The binder covers a compact patch on its target, a DUF1330 domain-containing protein from Alphaproteobacteria. At one end the patch is acidic, with an aspartate beside a tryptophan. Its middle is greasy, with a valine, a proline and a tyrosine. Two glycines and an arginine follow, and a short loop carrying another proline and a threonine closes the far side. The binder is a 93-residue minibinder of three helices, and it meets the patch with helices 2 and 3. The structures and the outcome of every mutation described here are computed, not measured: they are presumably reasonable guesses from a structure prediction model.

Target sequence: MAAYVIFDAPPGGDLEAMKPYREKAWDTLVPYGGRPIVRTGDIEVREVRRDKSWTPTRLLIIEFPTLAAARAWHESPEYQALLPLRLNARGPDNMLIVGGVAD

Starting binder sequence: SKHLSKAAQKLAKKYEKKLKKLAEKYLKKLKKVKSPKEADKLLKKARKEFAKEARKMSKIKGVSDKTKDEVKEVMYRVAVDFNRRFEAIAKSQ

In silico complex, binder last:
Amino acid sequence: MAAYVIFDAPPGGDLEAMKPYREKAWDTLVPYGGRPIVRTGDIEVREVRRDKSWTPTRLLIIEFPTLAAARAWHESPEYQALLPLRLNARGPDNMLIVGGVAD
Amino acid sequence: SKHLSKAAQKLAKKYEKKLKKLAEKYLKKLKKVKSPKEADKLLKKARKEFAKEARKMSKIKGVSDKTKDEVKEVMYRVAVDFNRRFEAIAKSQ
Repeated sequence: MAAYVIFDAPPGGDLEAMKPYREKAWDTLVPYGGRPIVRTGDIEVREVRRDKSWTPTRLLIIEFPTLAAARAWHESPEYQALLPLRLNARGPDNMLIVGGVAD
Repeated sequence: SKHLSKAAQKLAKKYEKKLKKLAEKYLKKLKKVKSPKEADKLLKKARKEFAKEARKMSKIKGVSDKTKDEVKEVMYRVAVDFNRRFEAIAKSQ
């Protein structure tokens, strides 16, 4: 049963400071079988909840072979070592781990 | 992907072979494991070795980012298969 990590990243931030995170984060995915399947700023917002705003500027969806693998990746020493670079450069993203359709 | 350049094909084949050997090694060891704690320990060790190979590939000089991305897709496929098979075997024990 596949699982998905979804990042809804806020606009802006220090692009130069983000560079080492962007360059190395993929390497942390490999041992867990994480594969980016969506990586885009081409986003069309078609509906928003009443009295809310939601203006996503970049969406990343990473497919994992299992929910356990997605959780283990997020908790991994390798990814956790990179996380402060993103937090310091841009702050937190909205980020989800979700299970896929069960077999 | 199916559209690998000639340089990417050679490099992808090298890392595919390396990762498949690692996968085979750890899946064999898993079949001899007697507890979930031992299985978790093996998985952590295997993942560290996969990470080491991913870093080696990422650091190769004289290879374009596009070529590296192509090789990463092949490495992803091997790692997906390994993680699925490892979990299936661990659950059956």

In the starting model, the binder's Phe50, Arg47 and Ala54 lay along the greasy middle of the patch, against the target's Pro31, Tyr32 and Val30. Ser58 hydrogen-bonded to the target's Asp27, and Glu73 formed a salt bridge with the target's Arg35. Lys72, Tyr76, Ala79, Val80, Asn83, Arg84 and Glu87 filled in the rest from helix 3. This design was the first incumbent, and each mutant was compared with the incumbent of its moment.

The first mutant carried two mutations, R47T on helix 2 and E87R on helix 3. Arg47 had lain against the target's Pro31 and Tyr32, while Glu87 had hydrogen-bonded to the target's Thr66 and rested on it. The mutant ranked far worse, and the incumbent stayed. The model no longer settled on a trustworthy bound arrangement, so there are no new contacts to read. Threonine is much smaller than arginine and E87R reverses a charge; either could have done the harm, and the pair cannot be separated.

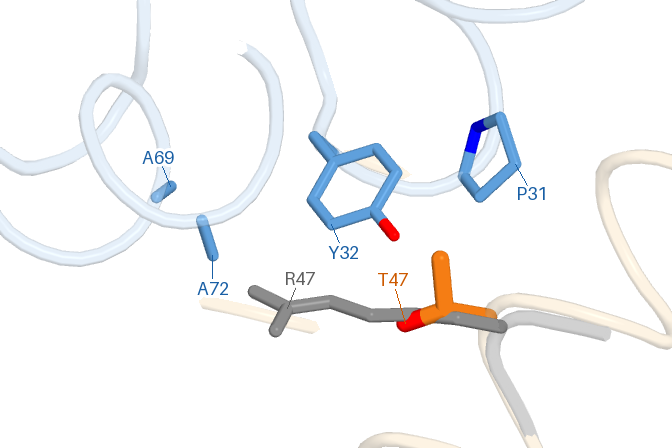
Close-up of R47T, laid onto the earlier design's pose, with the old side chain in gray, the new one in orange and the target's Pro31, Tyr32, Ala69 and Ala72 in blue. In every panel, a dashed line is a polar contact in that particular model; the description keeps to bonds found in a majority of the models.

The next mutation, K72L, fell on helix 3, where Lys72 had lain against the target's Trp26 at the acidic end of the patch. The mutant was computed to be strongly unfavorable and was set aside. Again no reliable pose emerged. Leucine keeps some greasy bulk but gives up the positive charge, which probably matters near an acidic residue such as Asp27.

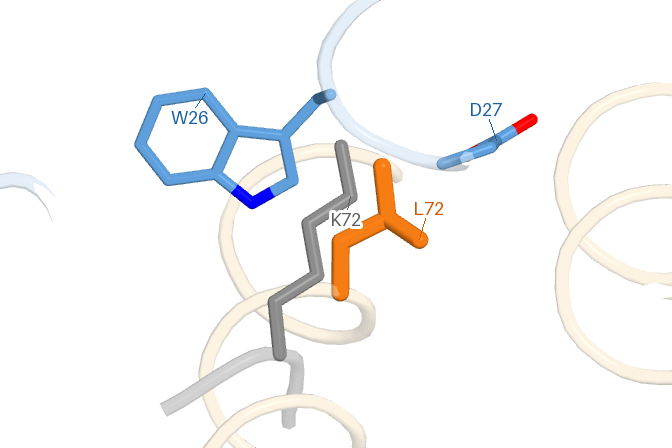
Close-up of K72L, with the target's Trp26 and Asp27.

N83S shortened a polar side chain on helix 3. Asn83 had reached the backbone of the target's Pro31 with a hydrogen bond from its side chain, and had also packed on Tyr32. The mutant scored below the incumbent, which was kept. Ser83 only grazed Pro31. Nearby, the binder's Ala51 and Ala79 moved onto Pro31 and Val80 onto Pro65, but Ala79 left Val30, Arg84 left Pro65, and Glu87 lost its hydrogen bond to Thr66. The likeliest reason is size: serine is probably too small to fill the space that asparagine had occupied.

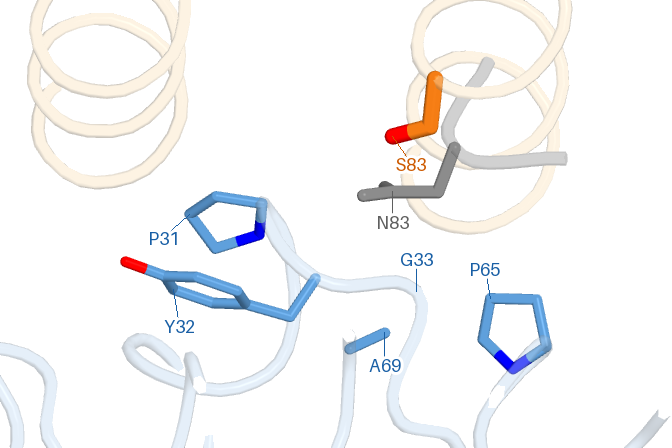
Close-up of N83S, with the target's Pro31, Tyr32, Gly33, Pro65 and Ala69.

F86H replaced a large aromatic residue on helix 3 that had made no lasting contact with the target. This mutant ranked better and became the new incumbent. His86 did not touch the target either. Elsewhere, Val80 gained packing on the target's Pro65 and Ala79 lost its packing on Val30. Such small exchanges do not explain the gain, and the contacts offer no firm reason.

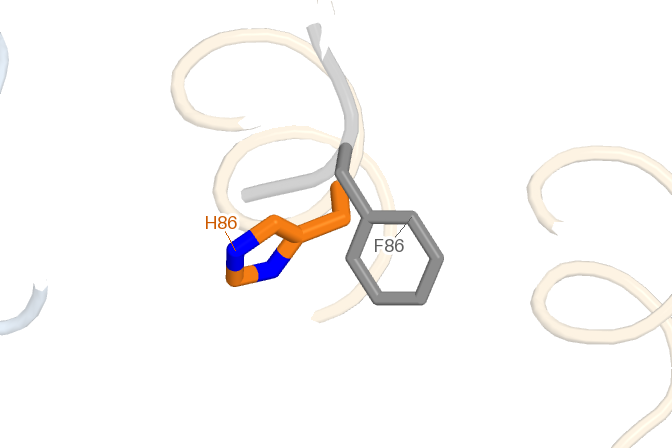
Close-up of F86H, where no target residue is close enough to be drawn.

Two mutations came together next, F50I on helix 2 and E73A on helix 3. In the incumbent, Phe50 packed on the target's Pro31 and Glu73 held its salt bridge with Arg35. The double mutant scored far below the incumbent and was dropped. Ile50 made only slight contact with Val30 and Pro31, and Ala73 made none that lasted. Ala54, Ser58 and Lys72 also lost their contacts, while Met75 and Asn83 picked up packing on Val30 and Ala69. An aromatic ring and a negative charge had both gone, and nothing here tells which loss cost more.

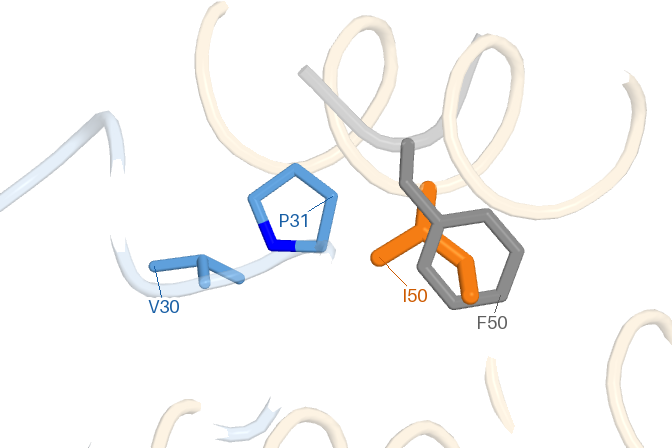
Close-up of F50I, with the target's Val30 and Pro31.

Position 72 was then given an aromatic side chain by K72F, removing the lysine that packed on the target's Trp26. The mutant ranked far worse, and the incumbent remained in place. As with leucine, the model found no arrangement it could trust. Phenylalanine might have stacked on a tryptophan, but it too lacks a positive charge, which fits the idea that charge counts for more than greasiness here.

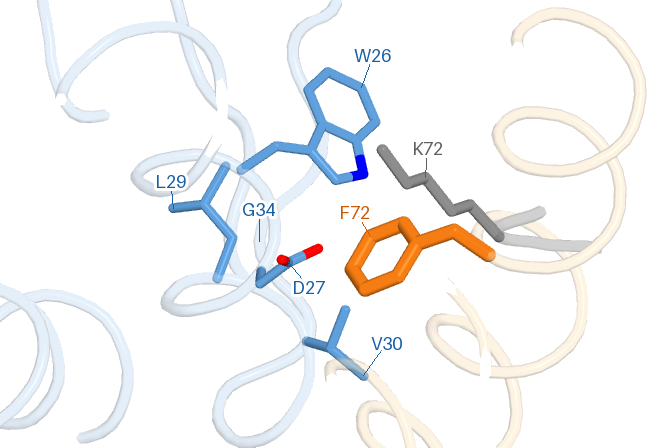
Close-up of K72F, laid onto the earlier design's pose, with the target's Trp26, Asp27, Leu29, Val30 and Gly34.

F50R and K72R were made as a pair, placing arginine where Phe50 had packed on the target's Pro31 and where Lys72 had packed on Trp26. The result was computed to be heavily unfavorable, so neither mutation was carried forward. The bound pose was lost once more. K72R keeps the positive charge, so the more suspect change is F50R, which puts a charge against a greasy proline; still, the pair was never split.

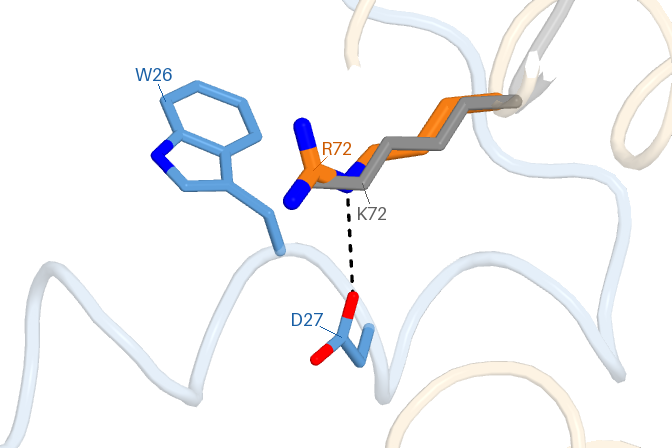
Close-up of K72R, with the target's Trp26 and Asp27.

A54Y put a bulky ring on helix 2, where the small Ala54 had sat against the target's Val30. This mutant fell far below the incumbent, which stood. Tyr54 did make contacts of its own, a hydrogen bond to Asp27 and packing on Asp27 and Val30, and Ala79 moved onto Pro31. In exchange, Ser58 lost its hydrogen bond to Asp27, Lys72 its packing on Trp26, and Val80 its packing on Pro65. The ring was probably too large for a place that had held only an alanine.

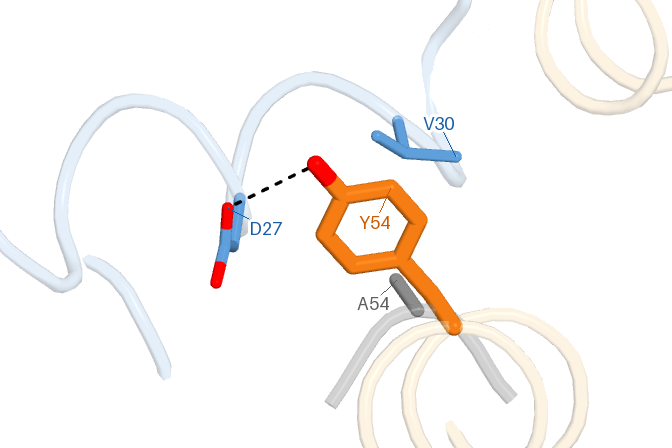
Close-up of A54Y, with the target's Asp27 and Val30.

With E73W, the glutamate that formed a salt bridge with the target's Arg35 became tryptophan. The mutant scored worse and was not kept. Trp73 still packed on Arg35, but without a negative charge it could not pair with the arginine, and that is the probable cost.

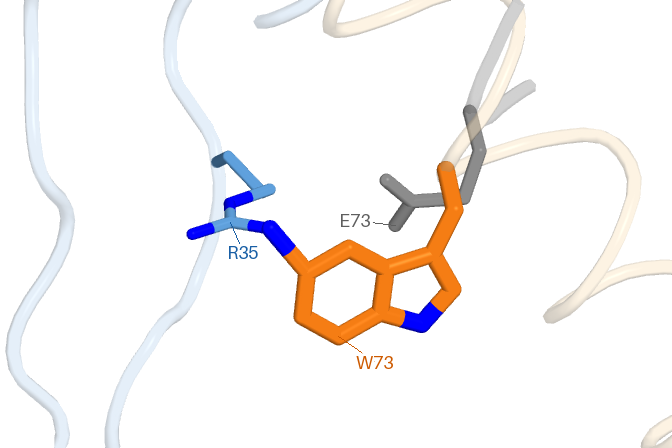
Close-up of E73W, with the target's Arg35.

S58G stripped the side chain from Ser58, which had hydrogen-bonded to the target's Asp27 from helix 2. The mutant ranked below the incumbent, which was retained. Gly58 kept no lasting contact, and Tyr76 traded packing on Gly33 for packing on Val30. Glycine has no side chain with which to bond to the aspartate, and this may account for the drop.

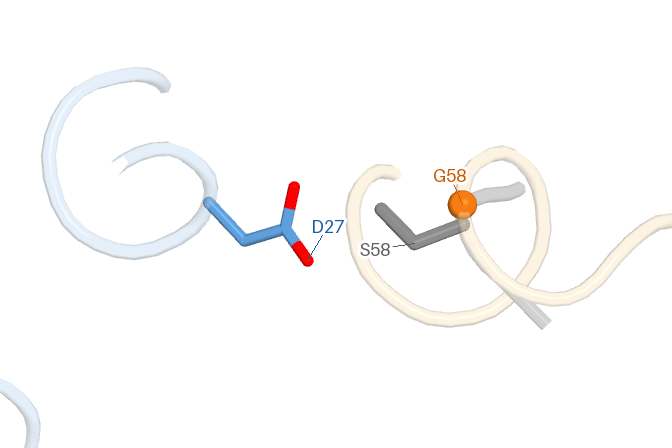
Close-up of S58G, with the target's Asp27.

R55Y changed a helix 2 arginine that had made only marginal contact with the target's Asp27. It was computed to be unfavorable, and the incumbent stayed. Tyr55 found no steady partner. Lys72 moved from Trp26 into a salt bridge with Asp27, while Tyr76 left Gly33 for Leu29 and Val30. The loss of a positive charge near an acidic residue is a plausible reason, though a tentative one, since the original contact was so slight.

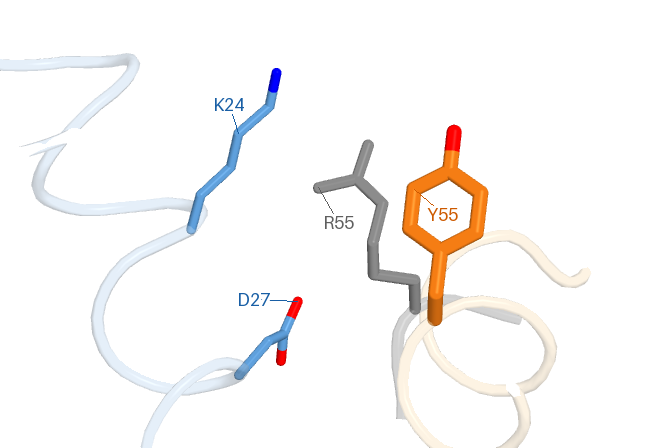
Close-up of R55Y, with the target's Lys24 and Asp27.

V80L enlarged a greasy side chain on helix 3 that had packed on the target's Gly33 and Pro65. The mutant ranked worse and went no further. Leu80 stayed on Pro65 but lost Gly33, as did Tyr76, which turned to Val30 and Pro36. The binder's Arg77 also came close to the target's Arg35, two like charges. Leucine's extra bulk probably suited this spot poorly.

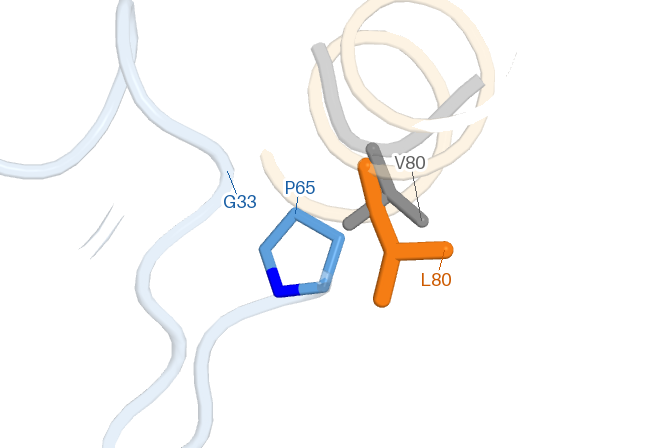
Close-up of V80L, with the target's Gly33 and Pro65.

Position 83 came up again with N83M. Asn83 now packed on the target's Tyr32 and Pro65 as well as hydrogen-bonding to the backbone of Pro31. The mutant scored level with the incumbent, which was therefore kept. Met83 held the packing on both residues but gave up the hydrogen bond, while Arg47 gained one to the same backbone. Lys72 exchanged Trp26 for a salt bridge with Asp27, Tyr76 exchanged Gly33 for Leu29, and Glu87 lost its bond to Thr66. Since serine had ranked worse here, filling the space seems to matter more than that particular hydrogen bond.

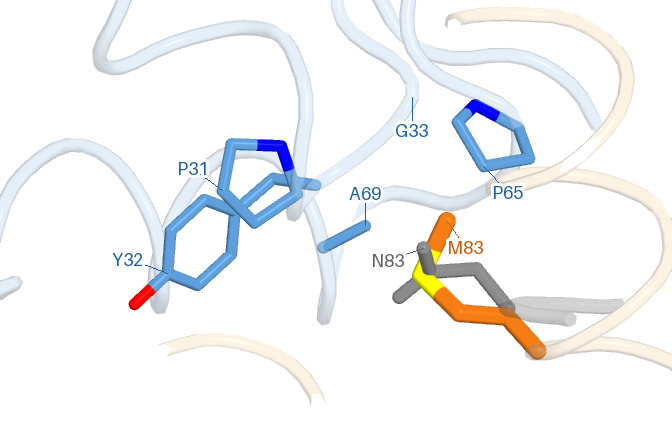
Close-up of N83M, with the target's Pro31, Tyr32, Gly33, Pro65 and Ala69.

K72I tried a branched greasy residue in place of the lysine on the target's Trp26. It ranked far worse and was discarded. No dependable pose was found, just as with leucine and phenylalanine. The three differ in shape but all lack a charge, which is the simplest inference for their shared failure in the model.

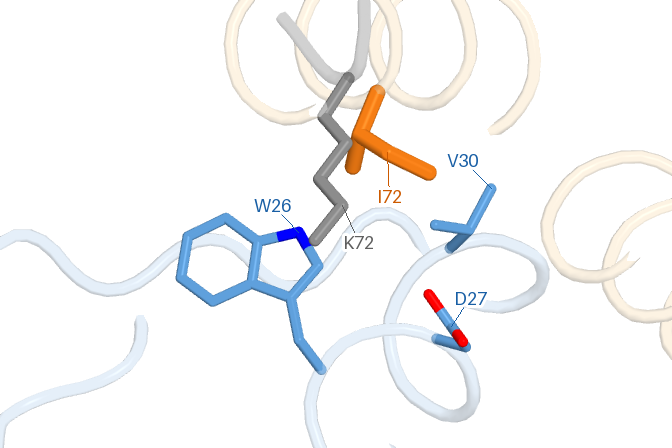
Close-up of K72I, laid onto the earlier design's pose, with the target's Trp26, Asp27 and Val30.

R47F replaced the helix 2 arginine that had packed on the target's Pro31 and Tyr32 with an aromatic residue. The mutant scored far above the incumbent and took its place. The whole pose shifted. Phe47 now packed on Tyr32, Ala69 and Ala72, Ala51 and Ala54 moved onto Pro31, and Lys72 formed a salt bridge with Asp27. Lost were the contacts of Ala54 with Val30, Ser58 with Asp27 and Lys72 with Trp26. An uncharged aromatic ring probably suits a tyrosine and two alanines better than arginine does.

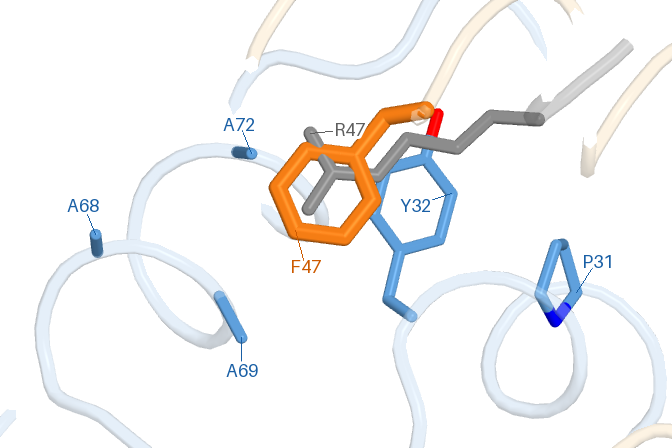
Close-up of R47F, with the target's Pro31, Tyr32, Ala68, Ala69 and Ala72.

L30A on helix 1 and K48R on helix 2 were introduced together, at two positions with no steady contact with the target. The double mutant ranked better and became the incumbent. Neither new residue touched the target, and the only change seen at the interface was that Ala54 lost its packing on Pro31. The contacts do not explain the improvement, nor do they show which mutation mattered.

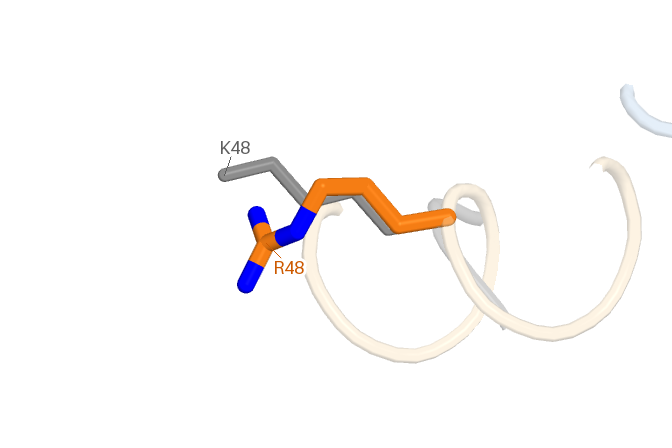
Close-up of K48R, where no target residue is close enough to be drawn.

K72R returned, this time joined by V80T. In the incumbent, Lys72 packed on the target's Asp27 and Val30 and formed a salt bridge with Asp27, while Val80 packed on Gly33. The pair was computed to be unfavorable, and the incumbent held. Arg72 reproduced all of the lysine's contacts, but Thr80 packed on Pro65 instead of Gly33, and the binder's Asp69 came near the target's Asp27, placing like charges together. Swapping greasy valine for the more polar threonine may have contributed, but the two mutations were not tested apart.

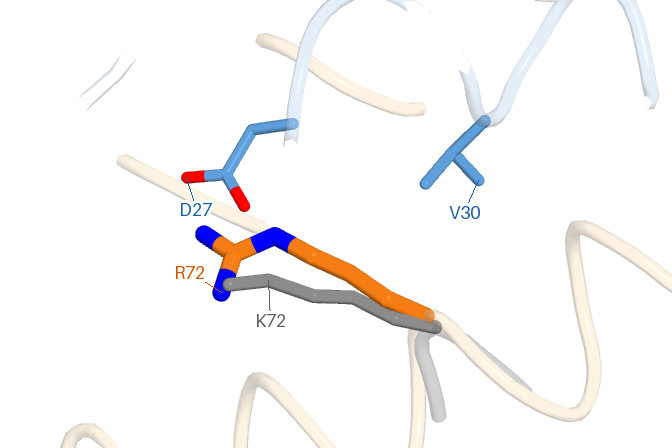
Close-up of K72R, with the target's Asp27 and Val30.

The best design overall was therefore the one carrying F86H, R47F, L30A and K48R, which ranked far better than the starting binder.

Final binder sequence: SKHLSKAAQKLAKKYEKKLKKLAEKYLKKAKKVKSPKEADKLLKKAFREFAKEARKMSKIKGVSDKTKDEVKEVMYRVAVDFNRRHEAIAKSQ

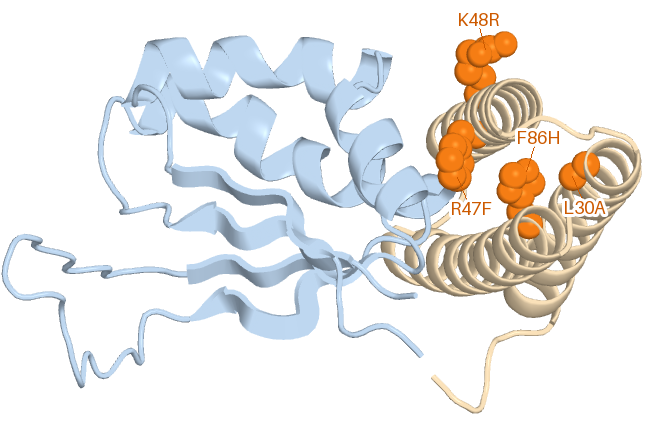
The whole final complex, with the target in pale blue, the binder in pale orange and the side chains that differ from the start as orange spheres.

What the predictions favor on this target is a greasy center framed by matched charges. On helix 2, position 47 favored a large aromatic side chain against the target's Tyr32, Ala69 and Ala72. Phe50 looked best left on Pro31; both mutants that replaced it fell far behind, though each carried a second mutation. Position 54 was best left small, and Ala51 also lay on Pro31 in the final model. Arg55 was worth keeping, and it finished in a salt bridge with the target's Glu78. Ser58 mattered in the earlier pose, but its hydrogen bond was lost when the design improved most, so its value now is uncertain.

On helix 3, position 72 favored a positive charge facing Asp27. Every uncharged replacement was predicted to be ruinous, and arginine was tried only alongside other mutations. Position 73 favored a negative charge for Arg35. Position 80 favored valine beside Gly33, with leucine ranking worse and threonine tested only in a pair. Position 83 wanted enough side chain to pack on the loop at Pro65, which asparagine and methionine supplied and serine did not. Tyr76, Ala79 and Glu87 completed the final interface, with Glu87's role the least certain of those tested, as it was changed only together with Arg47.

The things to avoid, by these predictions, are greasy residues at 72, bulk at 54, a very small residue at 83 and the loss of charge at 73. Two of the three steps forward involved residues that never steadily touched the target, a reminder that contacts alone do not account for every predicted gain.